User: The target is a phage protein of the N4 Gp49/phage Sf6 gene 66 family, and the binder is a 77-residue minibinder.

Target sequence: MKTLTKTYLENLIEKSEYIRHENSTLTICVLTLKSGFVVTGESACISPENFDAQIGREIAYNNAFEKLWQLEGYRQKALGQP

Starting binder sequence: SPGDYYVVLAKHEDGSWTAELVSAEELAEIIKSGAGVFVIKSPSLENMIRQLKNLIETSKNPKFVKALKKLLKEIEG

Co-folded model of the target and the binder:
């Protein structure tokens, strides 16, 4: 059993990619895990006046990363790890 | 409680940021006003705190980090 830490979960990630539509405030982060499994996260600013591309990427990454806590936690429990 | 927690994040003209924990009703009012905010949604306060801490650790924007730290202090007391 592995203790869930941010560093442990970061090591599950093979690559991160970002998709941004030029006519919107939507940013999608795509995390490809070393297992080949894919998770996504997104961010959007309600209106374009406060849009910040770097912050949008950071929020999208965080939303994708949050899924890893639940997925790995479930995987360890489901595979019989106490 | 009616479920999810929301944090709204606003960038101001001077490049500073504010971050505020809001109710679903407050979020609806912000959306109606047309204010340009990012929104973080979380199913629990514990998950929200983790999300805020992750952003603080990874963000390269010091003014954004300052706003997140201020909110985190208010939430954790």
């Amino acid at each position: 059993m592995k203790t869930l830490t941010k560093t442990y979960l970061e090591n599950l990630i093979e690559k991160s990619e970002y998709i941004r539509h030029e006519n919107s405030t939507l940013t999608i982060c795509v995390l490809t895990l070393k297992s080949g499994f894919v998770v996504t996260g997104e961010s959007a600013c309600i209106s374009p006046e406060n849009f910040d591309a770097q912050i949008g990427r950071e929020i999208a990454y965080n939303n994708a990363f949050e899924k890893l806590w639940q997925l790995e936690g479930y995987r360890q429990k489901a595979l019989g790890q106490p | 409680s009616p479920g999810d927690y929301y944090v709204v994040l606003a960038k101001h003209e001077d490049g500073s940021w504010t971050a505020e924990l809001v109710s679903a009703e407050e979020l609806a009012e912000i959306i109606k006003s047309g204010a340009g905010v990012f929104v973080i949604k979380s199913p629990s306060l514990e998950n929200m705190i983790r999300q805020l801490k992750n952003l603080i650790e990874t963000s390269k924007n010091p003014k954004f980090v300052k706003a997140l730290k201020k909110l985190l202090k208010e939430i954790e007391g």

What is the site like?

Reply: It includes a strand and loop of the target, from S43 to D52, and a helical surface from I55 to W69, with K6 contributed by another helix. Hydrophobic residues such as I46, I55 and I59 lie among acidic ones, including D52, E58 and E66. All structures and binding outcomes here are computed rather than measured.

User: With the starting binder as the working design, what does V37M+F38V do?

Reply: This mutant is predicted to bind more weakly and is set aside. The binder's loop residue V37 rests against target I46 and shares a backbone hydrogen bond with it, whereas methionine only grazes the area. In the third strand, F38 contacts target S43, A44, C45, F51, G56 and I59, of which the smaller valine reaches only I59. Binder L55 also loses target E58. Lost packing probably explains the decline, but neither edit can be singled out.

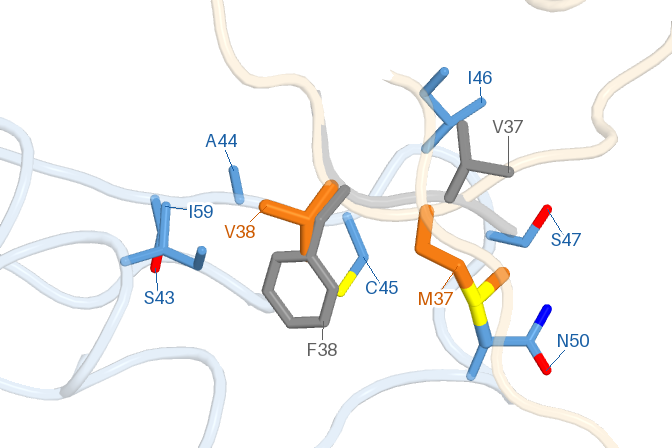
V37M+F38V near target S43 to S47, N50 and I59, with old side chains gray, new ones orange and target residues blue. Only one of the repeated predictions is pictured each time, with dashes for its possible hydrogen bonds; the description keeps to bonds found in a majority of the models.

User: What about N61S?

Reply: The score is essentially unchanged, so N61 stays. This binder loop residue leans on target I55, while the shorter serine only brushes I55 and E58. That suggests the asparagine's contact contributes little.

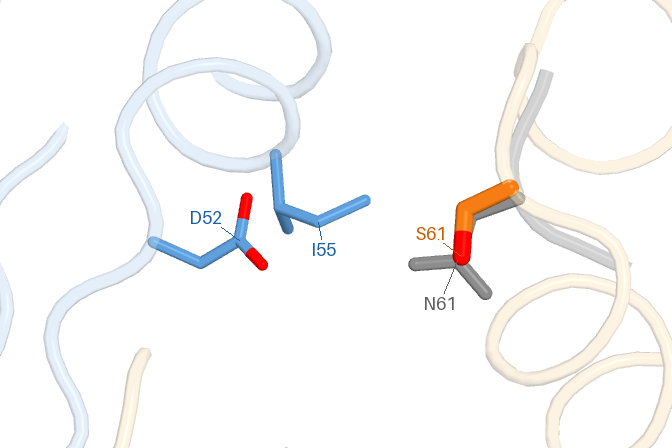
N61S beside target D52 and I55.

User: How does E57D fare?

Reply: Predicted binding is about the same, and the edit is not adopted. E57, in the binder's second helix, forms a salt bridge with target K6. Aspartate preserves the bridge and nestles against K6, but also sits near the like charge of target E10, which may offset any gain.

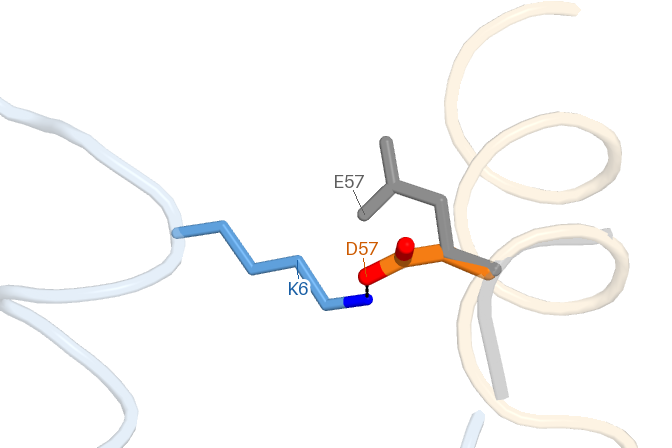
E57D beside target K6.

User: And E57Q?

Reply: It too is about level by the score, so the working design keeps E57. Glutamine replaces the salt bridge to target K6 with a hydrogen bond. A neutral polar partner apparently serves that lysine about as well as a charged one.

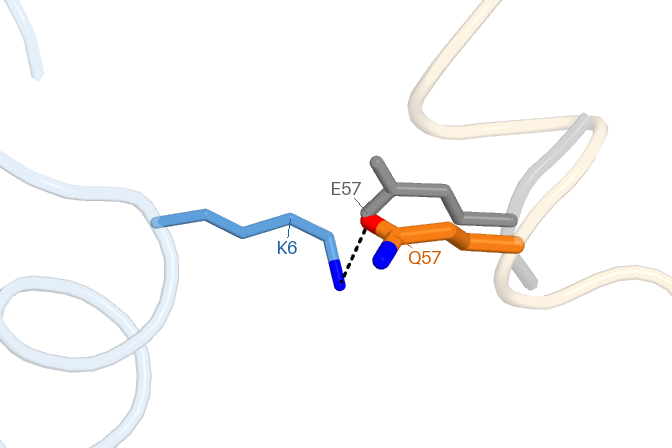
E57Q beside target K6.

User: What happens with F64W?

Reply: The mutant is far inferior by the score and is dropped. F64, in the binder's third helix, makes a hydrophobic contact with target I55. With tryptophan, the binder cannot be placed reliably on the target. The larger ring may not fit, though there are no dependable contacts to confirm that.

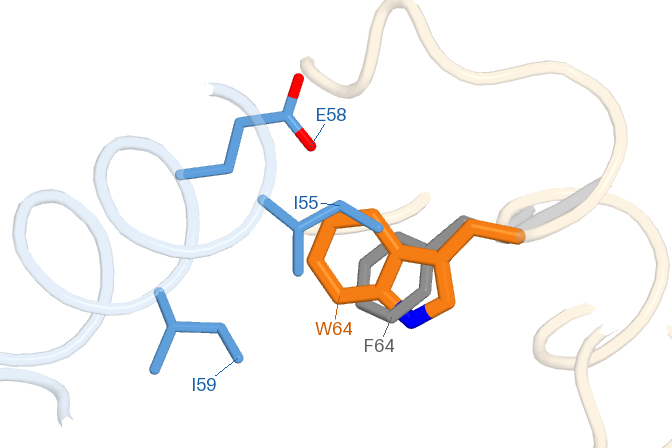
F64W with target I55, E58 and I59.

User: What does Q51M do?

Reply: It is predicted to bind more tightly, and M51 enters the working design. In the binder's second helix, Q51 hydrogen-bonds to target N62 and lies against E66. Methionine keeps the E66 contact, bonds to N62 through its backbone, and adds packing against target N63. Its flexible, nonpolar side chain seems to fit this stretch of helix more closely, even though its neighbors are polar.

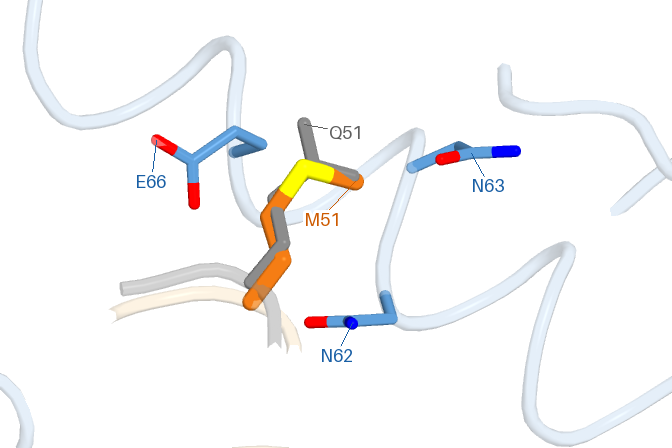
Q51M with target N62, N63 and E66.

User: How about V37P?

Reply: The score hardly moves, and V37 remains. Proline has no backbone NH, and it gives up valine's hydrogen bond and close packing with target I46. Binder F38 also loses a contact with target I55. However, binder G36 gains backbone hydrogen bonds with target I46 and S47, so the loop appears to compensate.

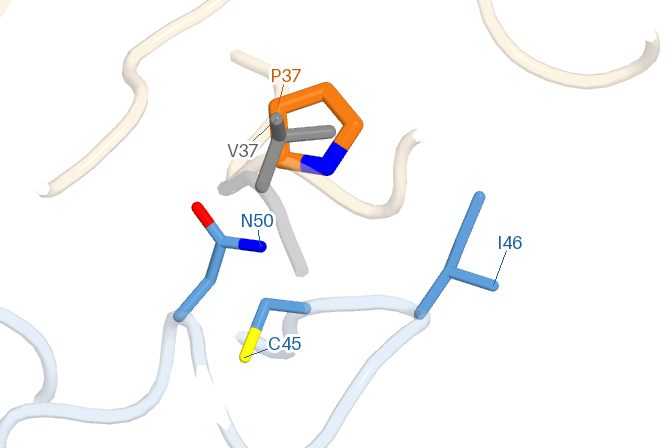
V37P near target C45, I46 and N50.

User: What is the result of R50K?

Reply: Weaker binding is predicted, so R50 stays. From the binder's second helix, arginine forms a salt bridge with target E66 and lies against W69, while lysine scarcely reaches either. Binder F38, M51 and N54 also lose packing with target I55, N63 and K6, respectively. Positive charge alone seems insufficient, and arginine's length and flat guanidinium group probably matter.

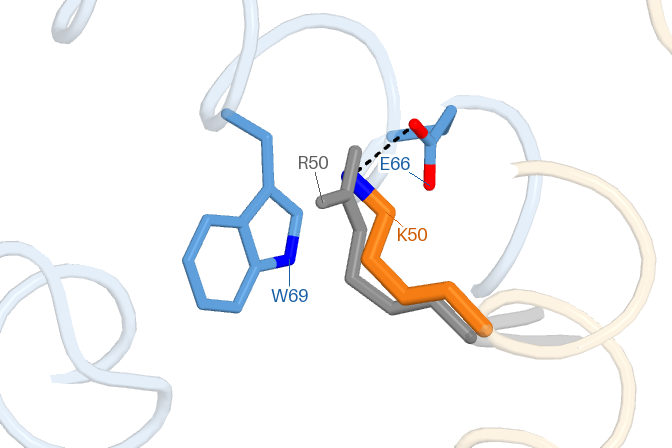
R50K with target E66 and W69.

User: And F64K?

Reply: This mutant is predicted to bind far more weakly and is discarded. Phenylalanine's contact with target I55 gives way to a complex with no trustworthy arrangement. Since both a larger aromatic and a charged chain fare badly, the position may need a hydrophobic group of about phenylalanine's size, possibly for the binder's own fold as well.

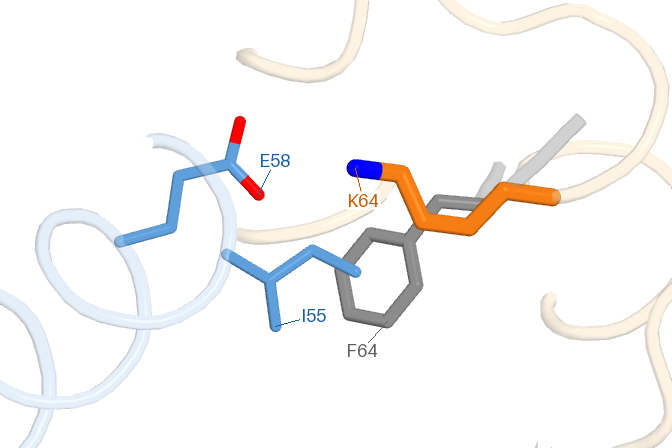
F64K near target I55 and E58.

User: What does N47T+E57D give?

Reply: It is superior by the score, and both edits join Q51M in the working design. Both lie in the binder's second helix. N47 only skims target E66, whereas the branched threonine packs against it, and D57 maintains the salt bridge to target K6. E57D alone makes little difference in the starting binder, which points toward N47T, but no mutant isolates that edit.

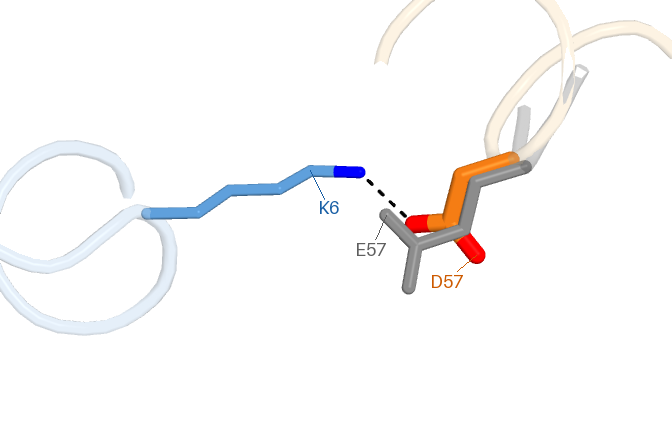
The E57D edit with target K6.

User: What about K11P+A35E?

Reply: The pair is inferior by the score, and neither is kept. K11, in the binder's first strand, makes a backbone hydrogen bond to target N50 and a salt bridge with D52. Proline loses both and merely rests against N50. Binder loop position 35 has only glancing contact before and after, and F38 loses target S43. The missing polar interactions are a plausible cause, although the two edits' effects cannot be separated.

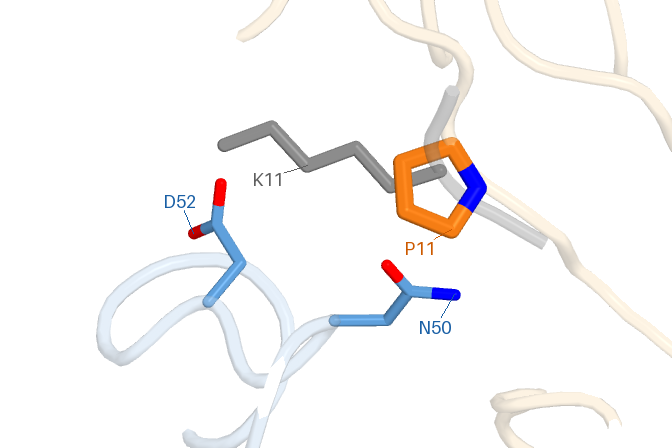
K11P with target N50 and D52.

User: How does F38I fare?

Reply: It is predicted to bind much more weakly, so F38 is retained. The phenylalanine spans the target's strand, loop and helix, touching S43, A44, C45, F51, I55, G56 and I59. Isoleucine reaches only C45 and I59. As with valine, a smaller branched side chain appears unable to fill the space that suits a flat ring.

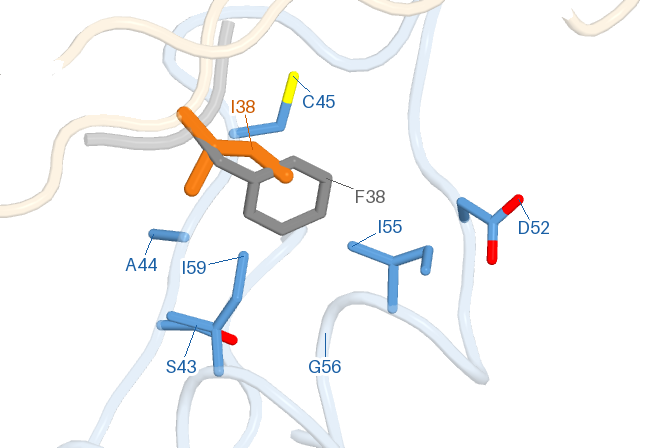
F38I among target S43, A44, C45, I55, G56 and I59.

User: What happens with R50E+F64W?

Reply: By the score this mutant is far inferior, leaving the working design unchanged. No reliable complex emerges, so the fate of the contacts with target E66, W69 and I55 cannot be read. F64W is already very damaging alone, so this says little about R50E.

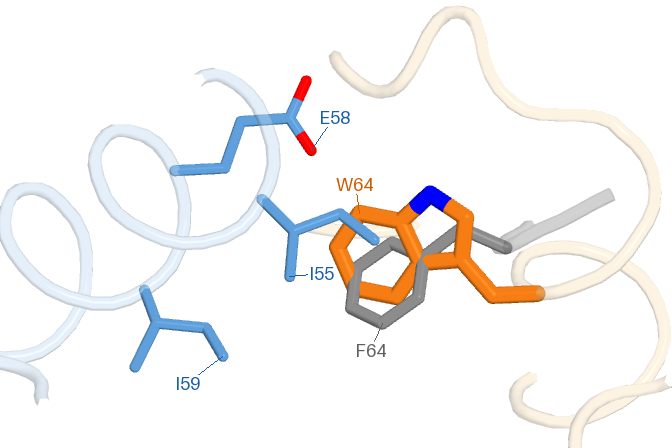
The F64W edit near target I55, E58 and I59.

User: And G36T?

Reply: The prediction is weaker binding, and G36 stays. This binder loop glycine hydrogen-bonds to target S47 through its backbone. Threonine also bonds to S47 and adds packing against C45 and S47, so the contacts do not explain the loss. Perhaps the loop needs a backbone shape that glycine adopts more easily.

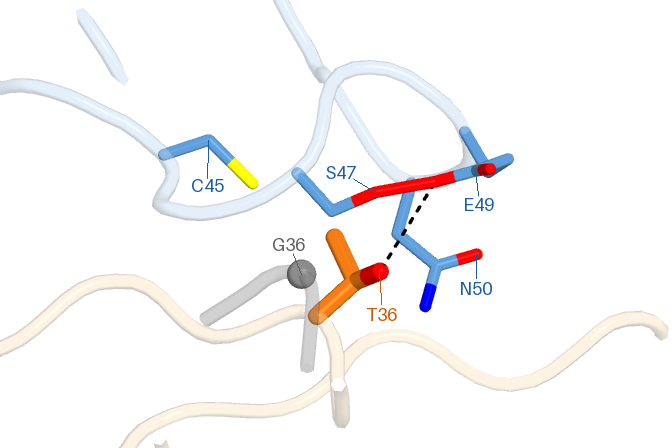
G36T near target C45, S47, E49 and N50.

User: What does R50E+D57N do?

Reply: It is predicted to bind far more weakly and is not carried forward. Binder R50's salt bridge with target E66 and contact with W69 are replaced by a negative charge close to E66. N57 hardly reaches target K6, ending that salt bridge, and binder N54 loses its hydrogen bonds to target K6 and N62. Repulsion at E66 is a likely contributor, but both edits may share the cost.

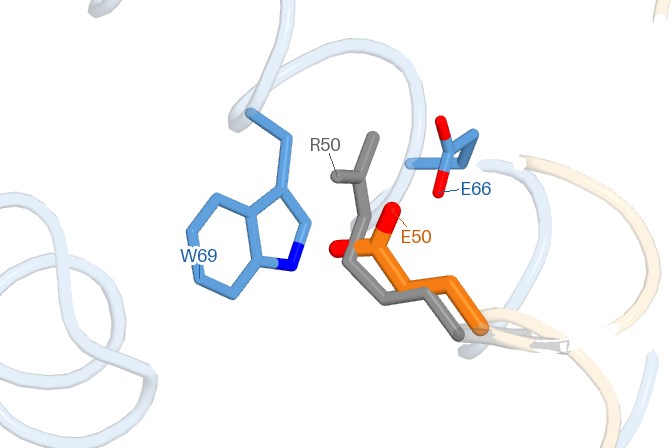
R50E with target E66 and W69.

User: How about F38I+M51F?

Reply: This combination is greatly inferior by the score and is rejected. Binder I38 again holds only target C45 and I59. The binder's new F51 lies against target N62, N63 and E66 but lacks methionine's backbone hydrogen bond to N62. Elsewhere, binder T58 gains a hydrogen bond to target N62, and T47 loses target E66. F38I alone causes a large drop, so the effect of M51F is unclear.

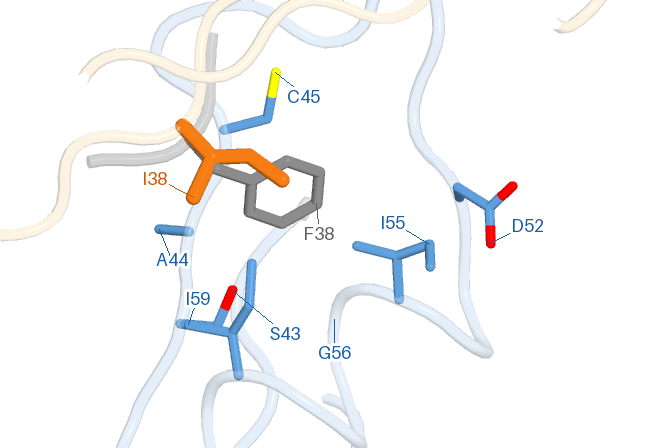
The F38I edit with target S43, A44, C45, I55, G56 and I59.

User: What is the outcome of W17M?

Reply: The mutant is inferior by the score, so W17 remains. In the binder's second strand, tryptophan covers target D52 and I55, while methionine keeps only I55. Binder L9 and I40 gain contacts with target I55 and I59, respectively, but these apparently do not make up for the broad ring.

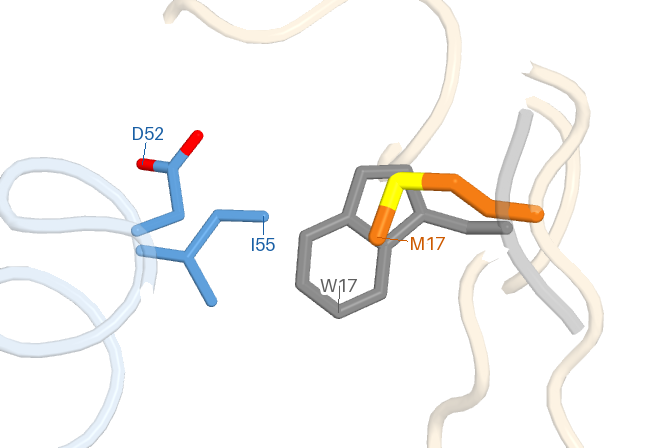
W17M beside target D52 and I55.

User: Which design is best overall?

Reply: The binder carrying N47T+Q51M+E57D, with all three edits in its second helix. It is predicted to bind far more tightly than the starting binder, and its interface is modelled with confidence.

Its sequence: SPGDYYVVLAKHEDGSWTAELVSAEELAEIIKSGAGVFVIKSPSLETMIRMLKNLIDTSKNPKFVKALKKLLKEIEG

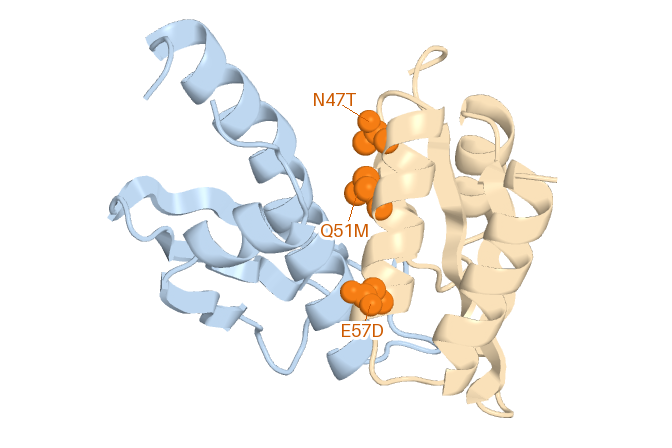
The whole final complex, with the target pale blue, the binder pale orange and the side chains changed by N47T+Q51M+E57D as orange spheres.

User: What does this target want from a binder?

Reply: The predictions favor aromatic side chains around target I55: binder F38 filling the space between the target's strand and helix, F64 against I55, and W17 across D52 and I55. Along the target helix, they favor binder R50 for E66 and W69, and M51 for N62, N63 and E66, probably helped by T47. At the target's loop, they support keeping binder G36 near S47 and, less certainly, K11 near N50 and D52.

There is more freedom at binder position 57, where glutamate, aspartate and glutamine all suit target K6. Serine at binder position 61 and proline at 37 are also tolerated.

On the binder, the predictions argue against smaller branched residues at 38, tryptophan or lysine at 64, methionine at 17, threonine at 36 and lysine at 50. A negative charge at 50, facing target E66, is probably best avoided too.